Side-chain swaps in a nanobody against an mRNA interferase

The target was an mRNA interferase from the Terrabacteria group: MTDDAPSLQRGAIVWVDLDPTAGREQRGTRPALVVSSTDYLSSVRDLAIVVPLTSVDRRWPHHVLVEGERTGLARSSFAMTEQPRTISTTRIARRTGTAGTDTMRHVDQWLRDFLGRGRERL

The starting nanobody, numbered sequentially along its chain, was: DVQLVESGGGLVQPGGSLRLSCAASGFISSIVFMGWFRQAPGKEREFIGGIVRSSGRTYYAVSVKGRFTISRDNSKNTLYLQMNSLRPEDTAVYYCAALARGALNPLSFTGYWGQGTLVTVSS

All structures and binding outcomes reported here were computed, not measured.

Trial 1 made Ser54→Gly + Arg57→Lys in the binder's CDR2. Ser54 had grazed target Asp113 and Glu120, while Arg57 had lain against target Gln109 and formed a salt bridge with Asp113. The variant's predicted grip was about the same, so the starting design remained the parent, the base for further swaps. Gly54 made no lasting contact, and Lys57 touched Asp113 without the bridge. Keeping a positive charge there may have been enough.

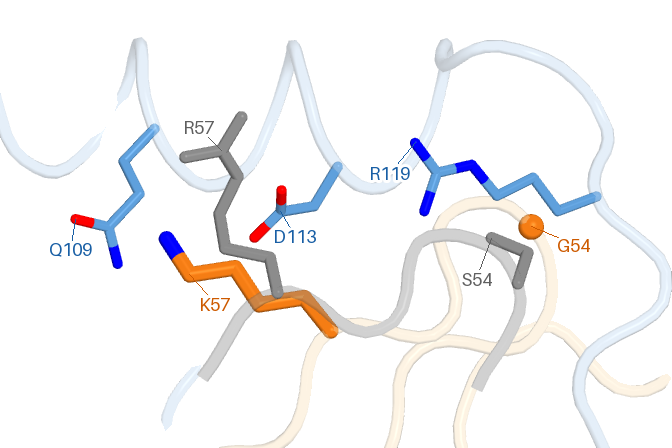
Ser54→Gly + Arg57→Lys, with old side chains in gray, new ones in orange, and target Gln109, Asp113 and Arg119 in blue. In every panel, a dashed line is a polar contact in that particular model; the text follows the consensus of the predictions, so the two can differ.

Trial 2 made Gly102→Arg + Ala103→Pro at CDR3 positions that had no steady hold on the target. The pair was predicted to be affinity-neutral and was dropped. Neither new residue engaged the target, which probably explained the lack of effect.

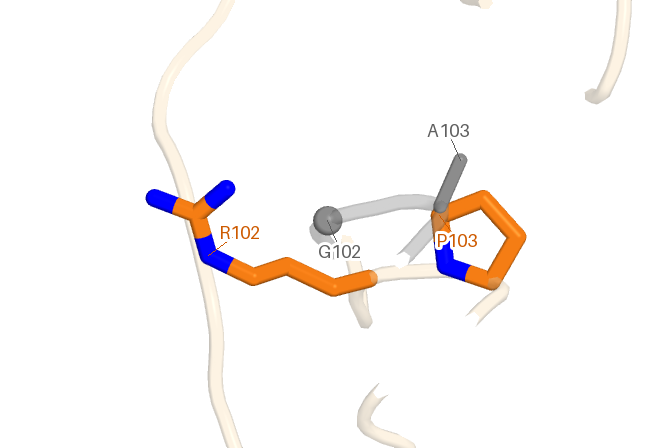
Gly102→Arg + Ala103→Pro, with no target residue near enough to draw.

Trial 3 made Val52→Arg in CDR2, where valine had rested against target Asp113. The variant was predicted to bind far less strongly and was discarded. It could not be placed reliably on the target, so its contacts were unknown. Arginine may have been too long for the site despite the nearby negative charge.

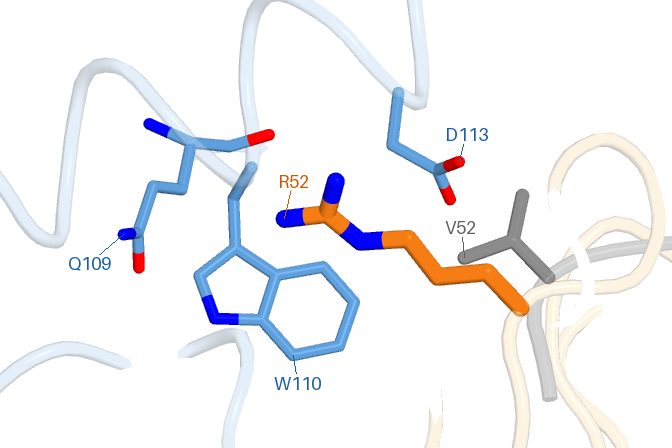
Val52→Arg with target Gln109, Trp110 and Asp113.

Trial 4 made Leu107→Arg + Phe109→Tyr in CDR3. Leu107 had brushed target Glu82 and Gln83, and Phe109 had leaned on Glu82. The computed outcome was no real change in binding, and the parent stayed. Tyr109 touched both target residues and hydrogen-bonded to the Glu82 backbone, while Arg107 only skimmed target Gln83 and Arg85. The new bond may have merely replaced one to water.

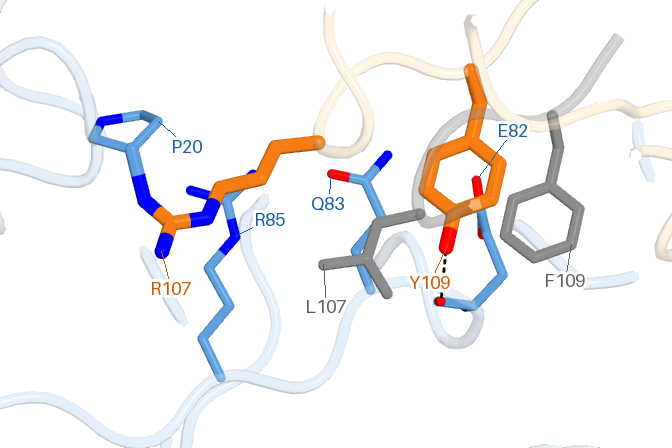
Leu107→Arg + Phe109→Tyr with target Glu82, Gln83 and Arg85.

Trial 5 made Val32→Leu + Ser55→Thr. Val32 in CDR1 had scarcely reached target Phe114, and Ser55 in CDR2 had grazed target Asp113 and Gly118. The modelled grip was tighter, and this variant became the parent. Leu32 now lay against Phe114, while Thr55 sat against Asp113 and hydrogen-bonded to it. Both slightly larger side chains appeared to firm up loose contacts, though their contributions could not be separated.

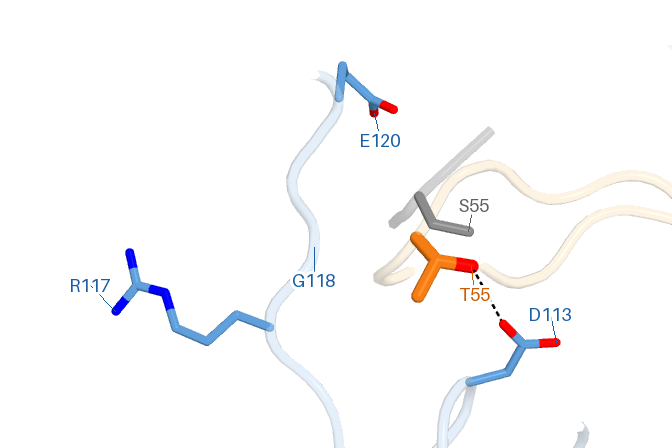
Ser55→Thr with target Asp113, Arg117, Gly118 and Glu120.

Trial 6 made Ser54→Arg + Leu99→Trp. In this parent, Ser54 had hydrogen-bonded to the backbone of target Asp113, and Leu99 in CDR3 had contacted target Trp60, His62 and Glu82. The pair was predicted to be affinity-enhancing and was carried forward. Arg54 bonded to the target backbone at Asp113 and Gly116. Trp99 kept leucine's contacts, added target Arg58 and His63, and hydrogen-bonded to His62 and Glu82. Binder Leu32 also reached Glu82. A broad ring with a polar NH plausibly suited this aromatic and polar patch, but neither swap was tested alone.

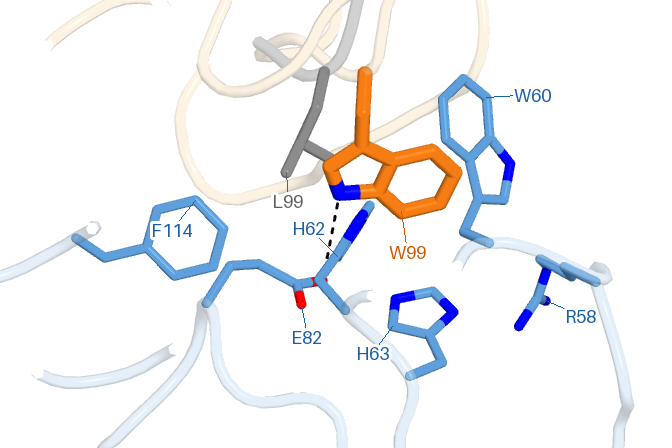
Leu99→Trp with target Arg58, Trp60, His62, His63 and Glu82.

Trial 7 made Thr55→Glu + Phe109→Asp. Thr55 had bonded to target Asp113, and Phe109 had covered target Glu82 and Gln83. The variant was expected to bind far less strongly and was not kept. Glu55 put a negative charge beside Asp113, Asp109 only brushed target Arg58, and binder Trp99 lost its bond to target His62. Charge repulsion and lost aromatic packing were both likely causes.

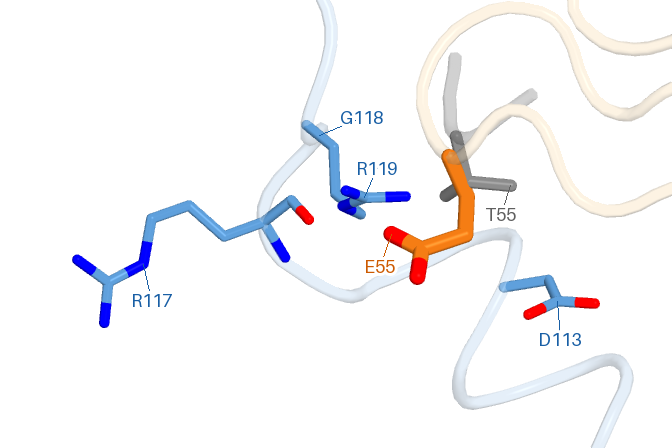
Thr55→Glu with target Asp113, Arg117, Gly118 and Arg119.

Trial 8 made Phe33→Gln + Arg54→Asn. Phe33 in CDR1 had nestled against target Trp60, Pro61 and Trp110, and Arg54 had bonded to the target backbone. The modelled outcome was a loss of binding, so the parent stood. Gln33 touched both tryptophans and target Phe114 and bonded to target His62, but left Pro61. Asn54 held no stable contact, and binder Tyr59 lost its bond to target Asp113. The new polar bond apparently could not offset the lost ring and hydrogen bonds.

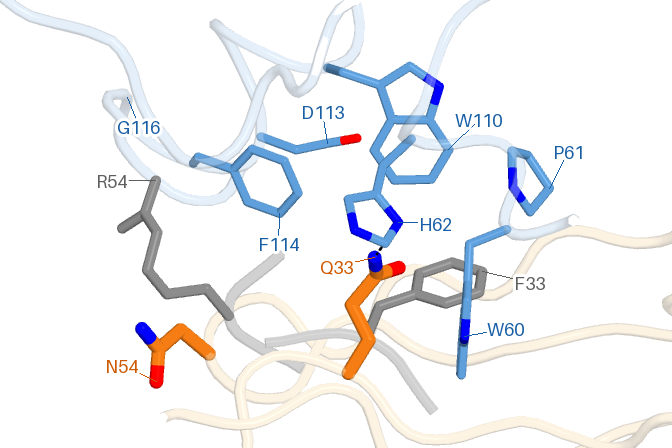
Phe33→Gln + Arg54→Asn with target Trp60, Pro61, His62, Trp110 and Asp113.

Trial 9 made Arg54→Lys + Thr55→Pro, replacing two binder residues that had hydrogen-bonded to target Asp113. The predicted grip was looser, and the pair was dropped. Lys54 only skimmed target Asp113 and Glu120, while Pro55 rested on Asp113 and Gly118 without bonding. Proline cannot donate a hydrogen bond, and the bonds lost at either position may have mattered.

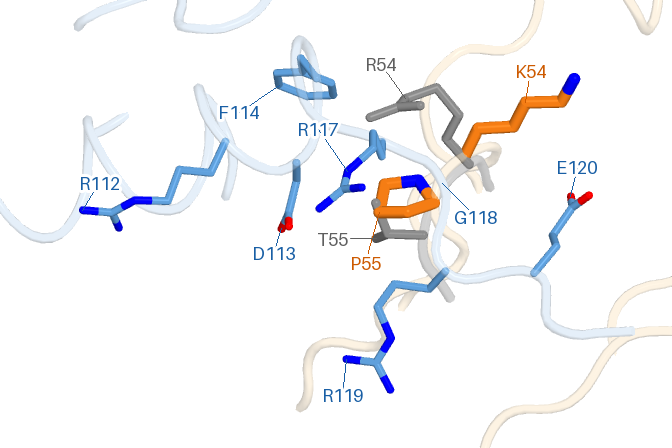
Arg54→Lys + Thr55→Pro with target Asp113, Phe114, Gly118 and Glu120.

Trial 10 made Gly111→Tyr in CDR3, where glycine had lightly touched target Trp60. The swap was predicted to be strongly affinity-reducing and was rejected. Tyr111 lay against Trp60, but binder Phe37 lost target Arg59, and binder Trp99 lost target Arg58 and its bond to His62. The added ring probably crowded its neighbours out of position.

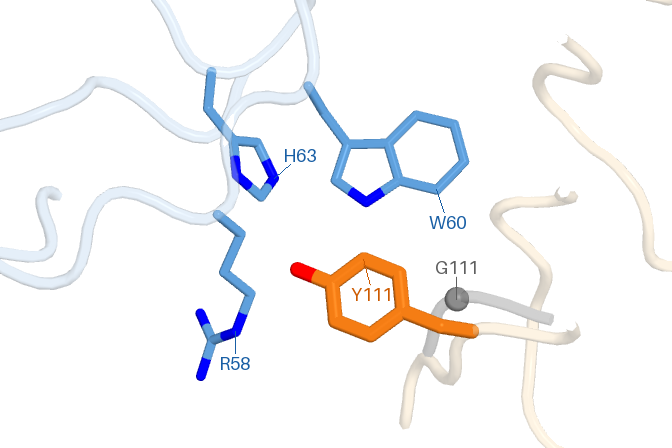
Gly111→Tyr with target Arg58, Trp60 and His63.

Trial 11 made Tyr59→Val in CDR2, where tyrosine had contacted target Trp110 and hydrogen-bonded to Asp113. The variant was predicted to bind more strongly and became the parent. Val59 kept Trp110 and added target Pro61, although the hydrogen bond was gone and binder Leu32 slipped off target Phe114. A compact hydrophobic side chain seemed to fit this nonpolar spot well enough to outweigh those losses.

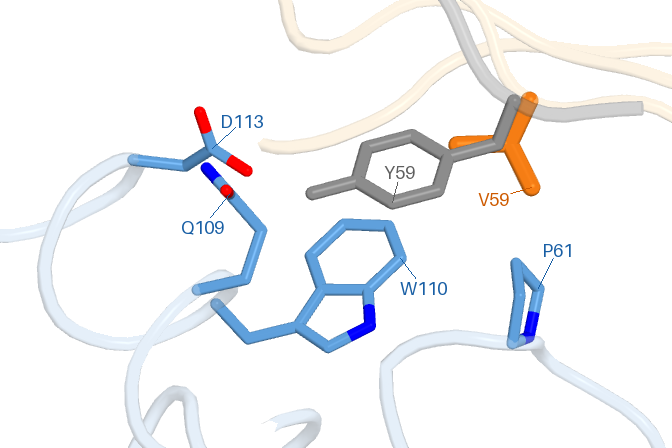
Tyr59→Val with target Pro61, Gln109, Trp110 and Asp113.

Trial 12 made Thr55→Arg + Arg57→Tyr. The old residues had held target Asp113 by a hydrogen bond and a salt bridge, respectively. The computed outcome was a large loss of binding, and the parent was retained. Arg55 only grazed target Gly116, Tyr57 touched Asp113 without pairing with its charge, and binder Trp99 lost its bond to target His62. An arginine moved to position 55 apparently could not replace the original arrangement.

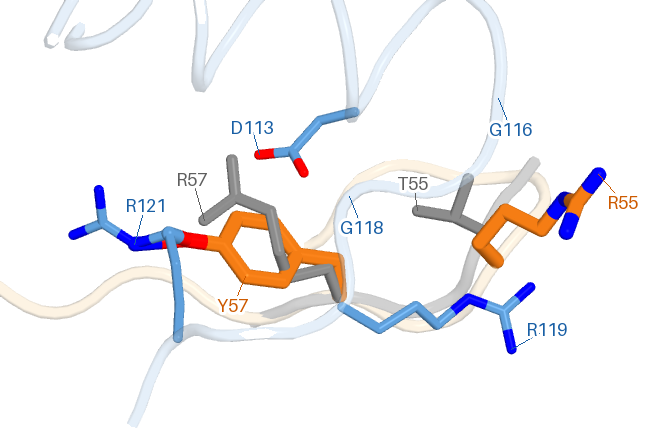
Thr55→Arg + Arg57→Tyr, with the old binder laid onto the new pose beside target Asp113, Gly116 and Arg119.

Trial 13 made Arg57→Gln alone, replacing the binder residue that had touched target Gln109 and bridged to Asp113. The variant's modelled grip was far looser, and it was discarded. Gln57 lay against target Arg119 instead, and binder Thr55 lost its bond to Asp113. Together with the tolerated lysine in trial 1, this suggested that position 57 needed a positive charge.

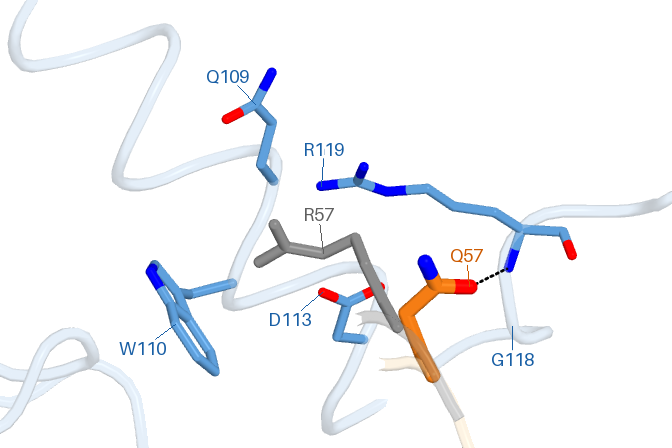
Arg57→Gln with target Gln109, Asp113 and Arg119.

Trial 14 made Arg54→Glu + Trp99→Asn. In this parent, Arg54 had only brushed target Asp113, Phe114, Gly116 and Arg117, whereas Trp99 had spanned target Arg58, Trp60, His62, His63 and Glu82. The pair was predicted to be affinity-reducing and was dropped. Glu54 stayed peripheral. Asn99 kept Trp60 and the His62 bond but lost the rest, and binder Trp113 came off Trp60. The smaller footprint was a likely cause, though an acid near Asp113 may have contributed.

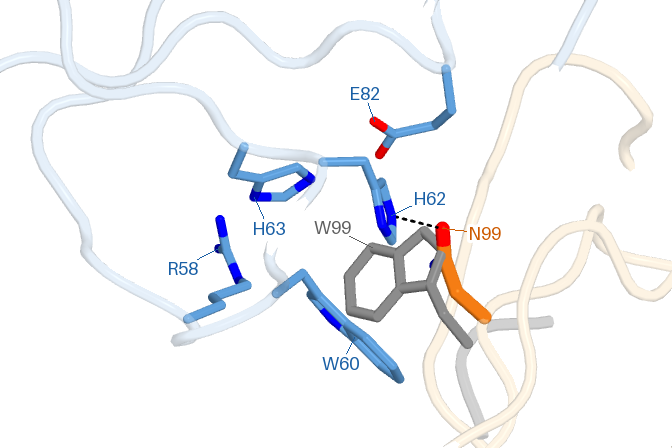
Trp99→Asn with target Arg58, Trp60, His62, His63 and Glu82.

Trial 15 made Val52→Gly + Trp99→Leu. Val52 had sat against target Trp110 and Asp113, and Trp99 had filled the patch around target His62. The variant was expected to bind far less strongly and was not kept. Gly52 made no lasting contact. Leu99 touched target Trp60, His62 and Glu82 without hydrogen bonds, and binder Ala97 and Trp113 both lost Trp60. Trimming both side chains probably left two parts of the interface underfilled.

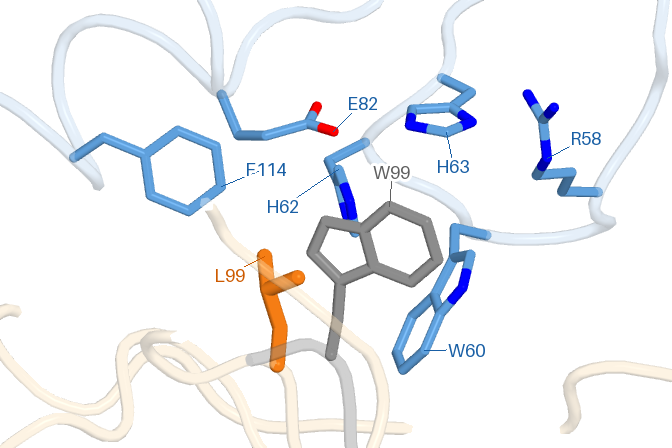
Trp99→Leu with target Arg58, Trp60, His62, His63 and Glu82.

The best design overall came from trial 11 and carried Val32→Leu + Ser54→Arg + Ser55→Thr + Tyr59→Val + Leu99→Trp. Its interface was modelled with confidence, and its predicted binding was far stronger than at the start. Its sequence was: DVQLVESGGGLVQPGGSLRLSCAASGFISSILFMGWFRQAPGKEREFIGGIVRRTGRTVYAVSVKGRFTISRDNSKNTLYLQMNSLRPEDTAVYYCAAWARGALNPLSFTGYWGQGTLVTVSS

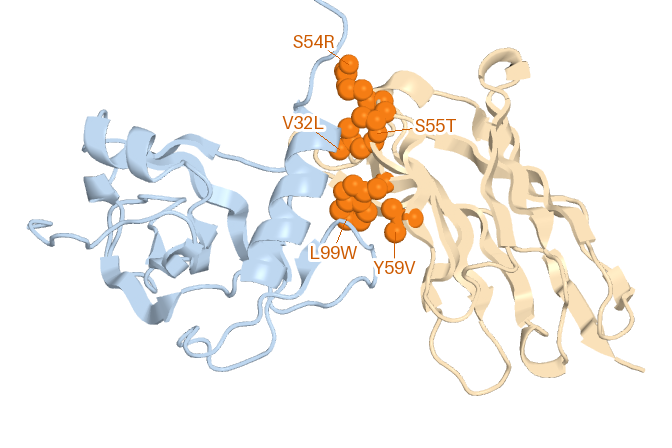
The final complex, with the target in pale blue, the binder in pale orange and the changed side chains as orange spheres.

The predictions favored a binder that covered target Trp60, Pro61 and Trp110 with well-fitted hydrophobic side chains. These were compact valines at binder positions 52 and 59 and probably an aromatic ring at 33, supported by the untested Phe37, Phe47, Ala97 and Trp113. At target Asp113, they favored a positive charge at binder position 57 and a small hydrogen-bond donor such as threonine at 55. Around target His62 and Glu82, they favored tryptophan at binder position 99, with Leu32 and an aromatic residue at 109 alongside. The evidence for positions 32, 33, 55, 99 and 109 came only from paired swaps, as did that for Arg54, whose role remained uncertain.

Swaps at binder positions 102, 103 and 107 brought no predicted benefit. The predictions disfavored acidic residues facing target Asp113 and Glu82, a neutral residue at binder position 57, added bulk at 52 or 111, and the trimming of side chains at 52 and 99.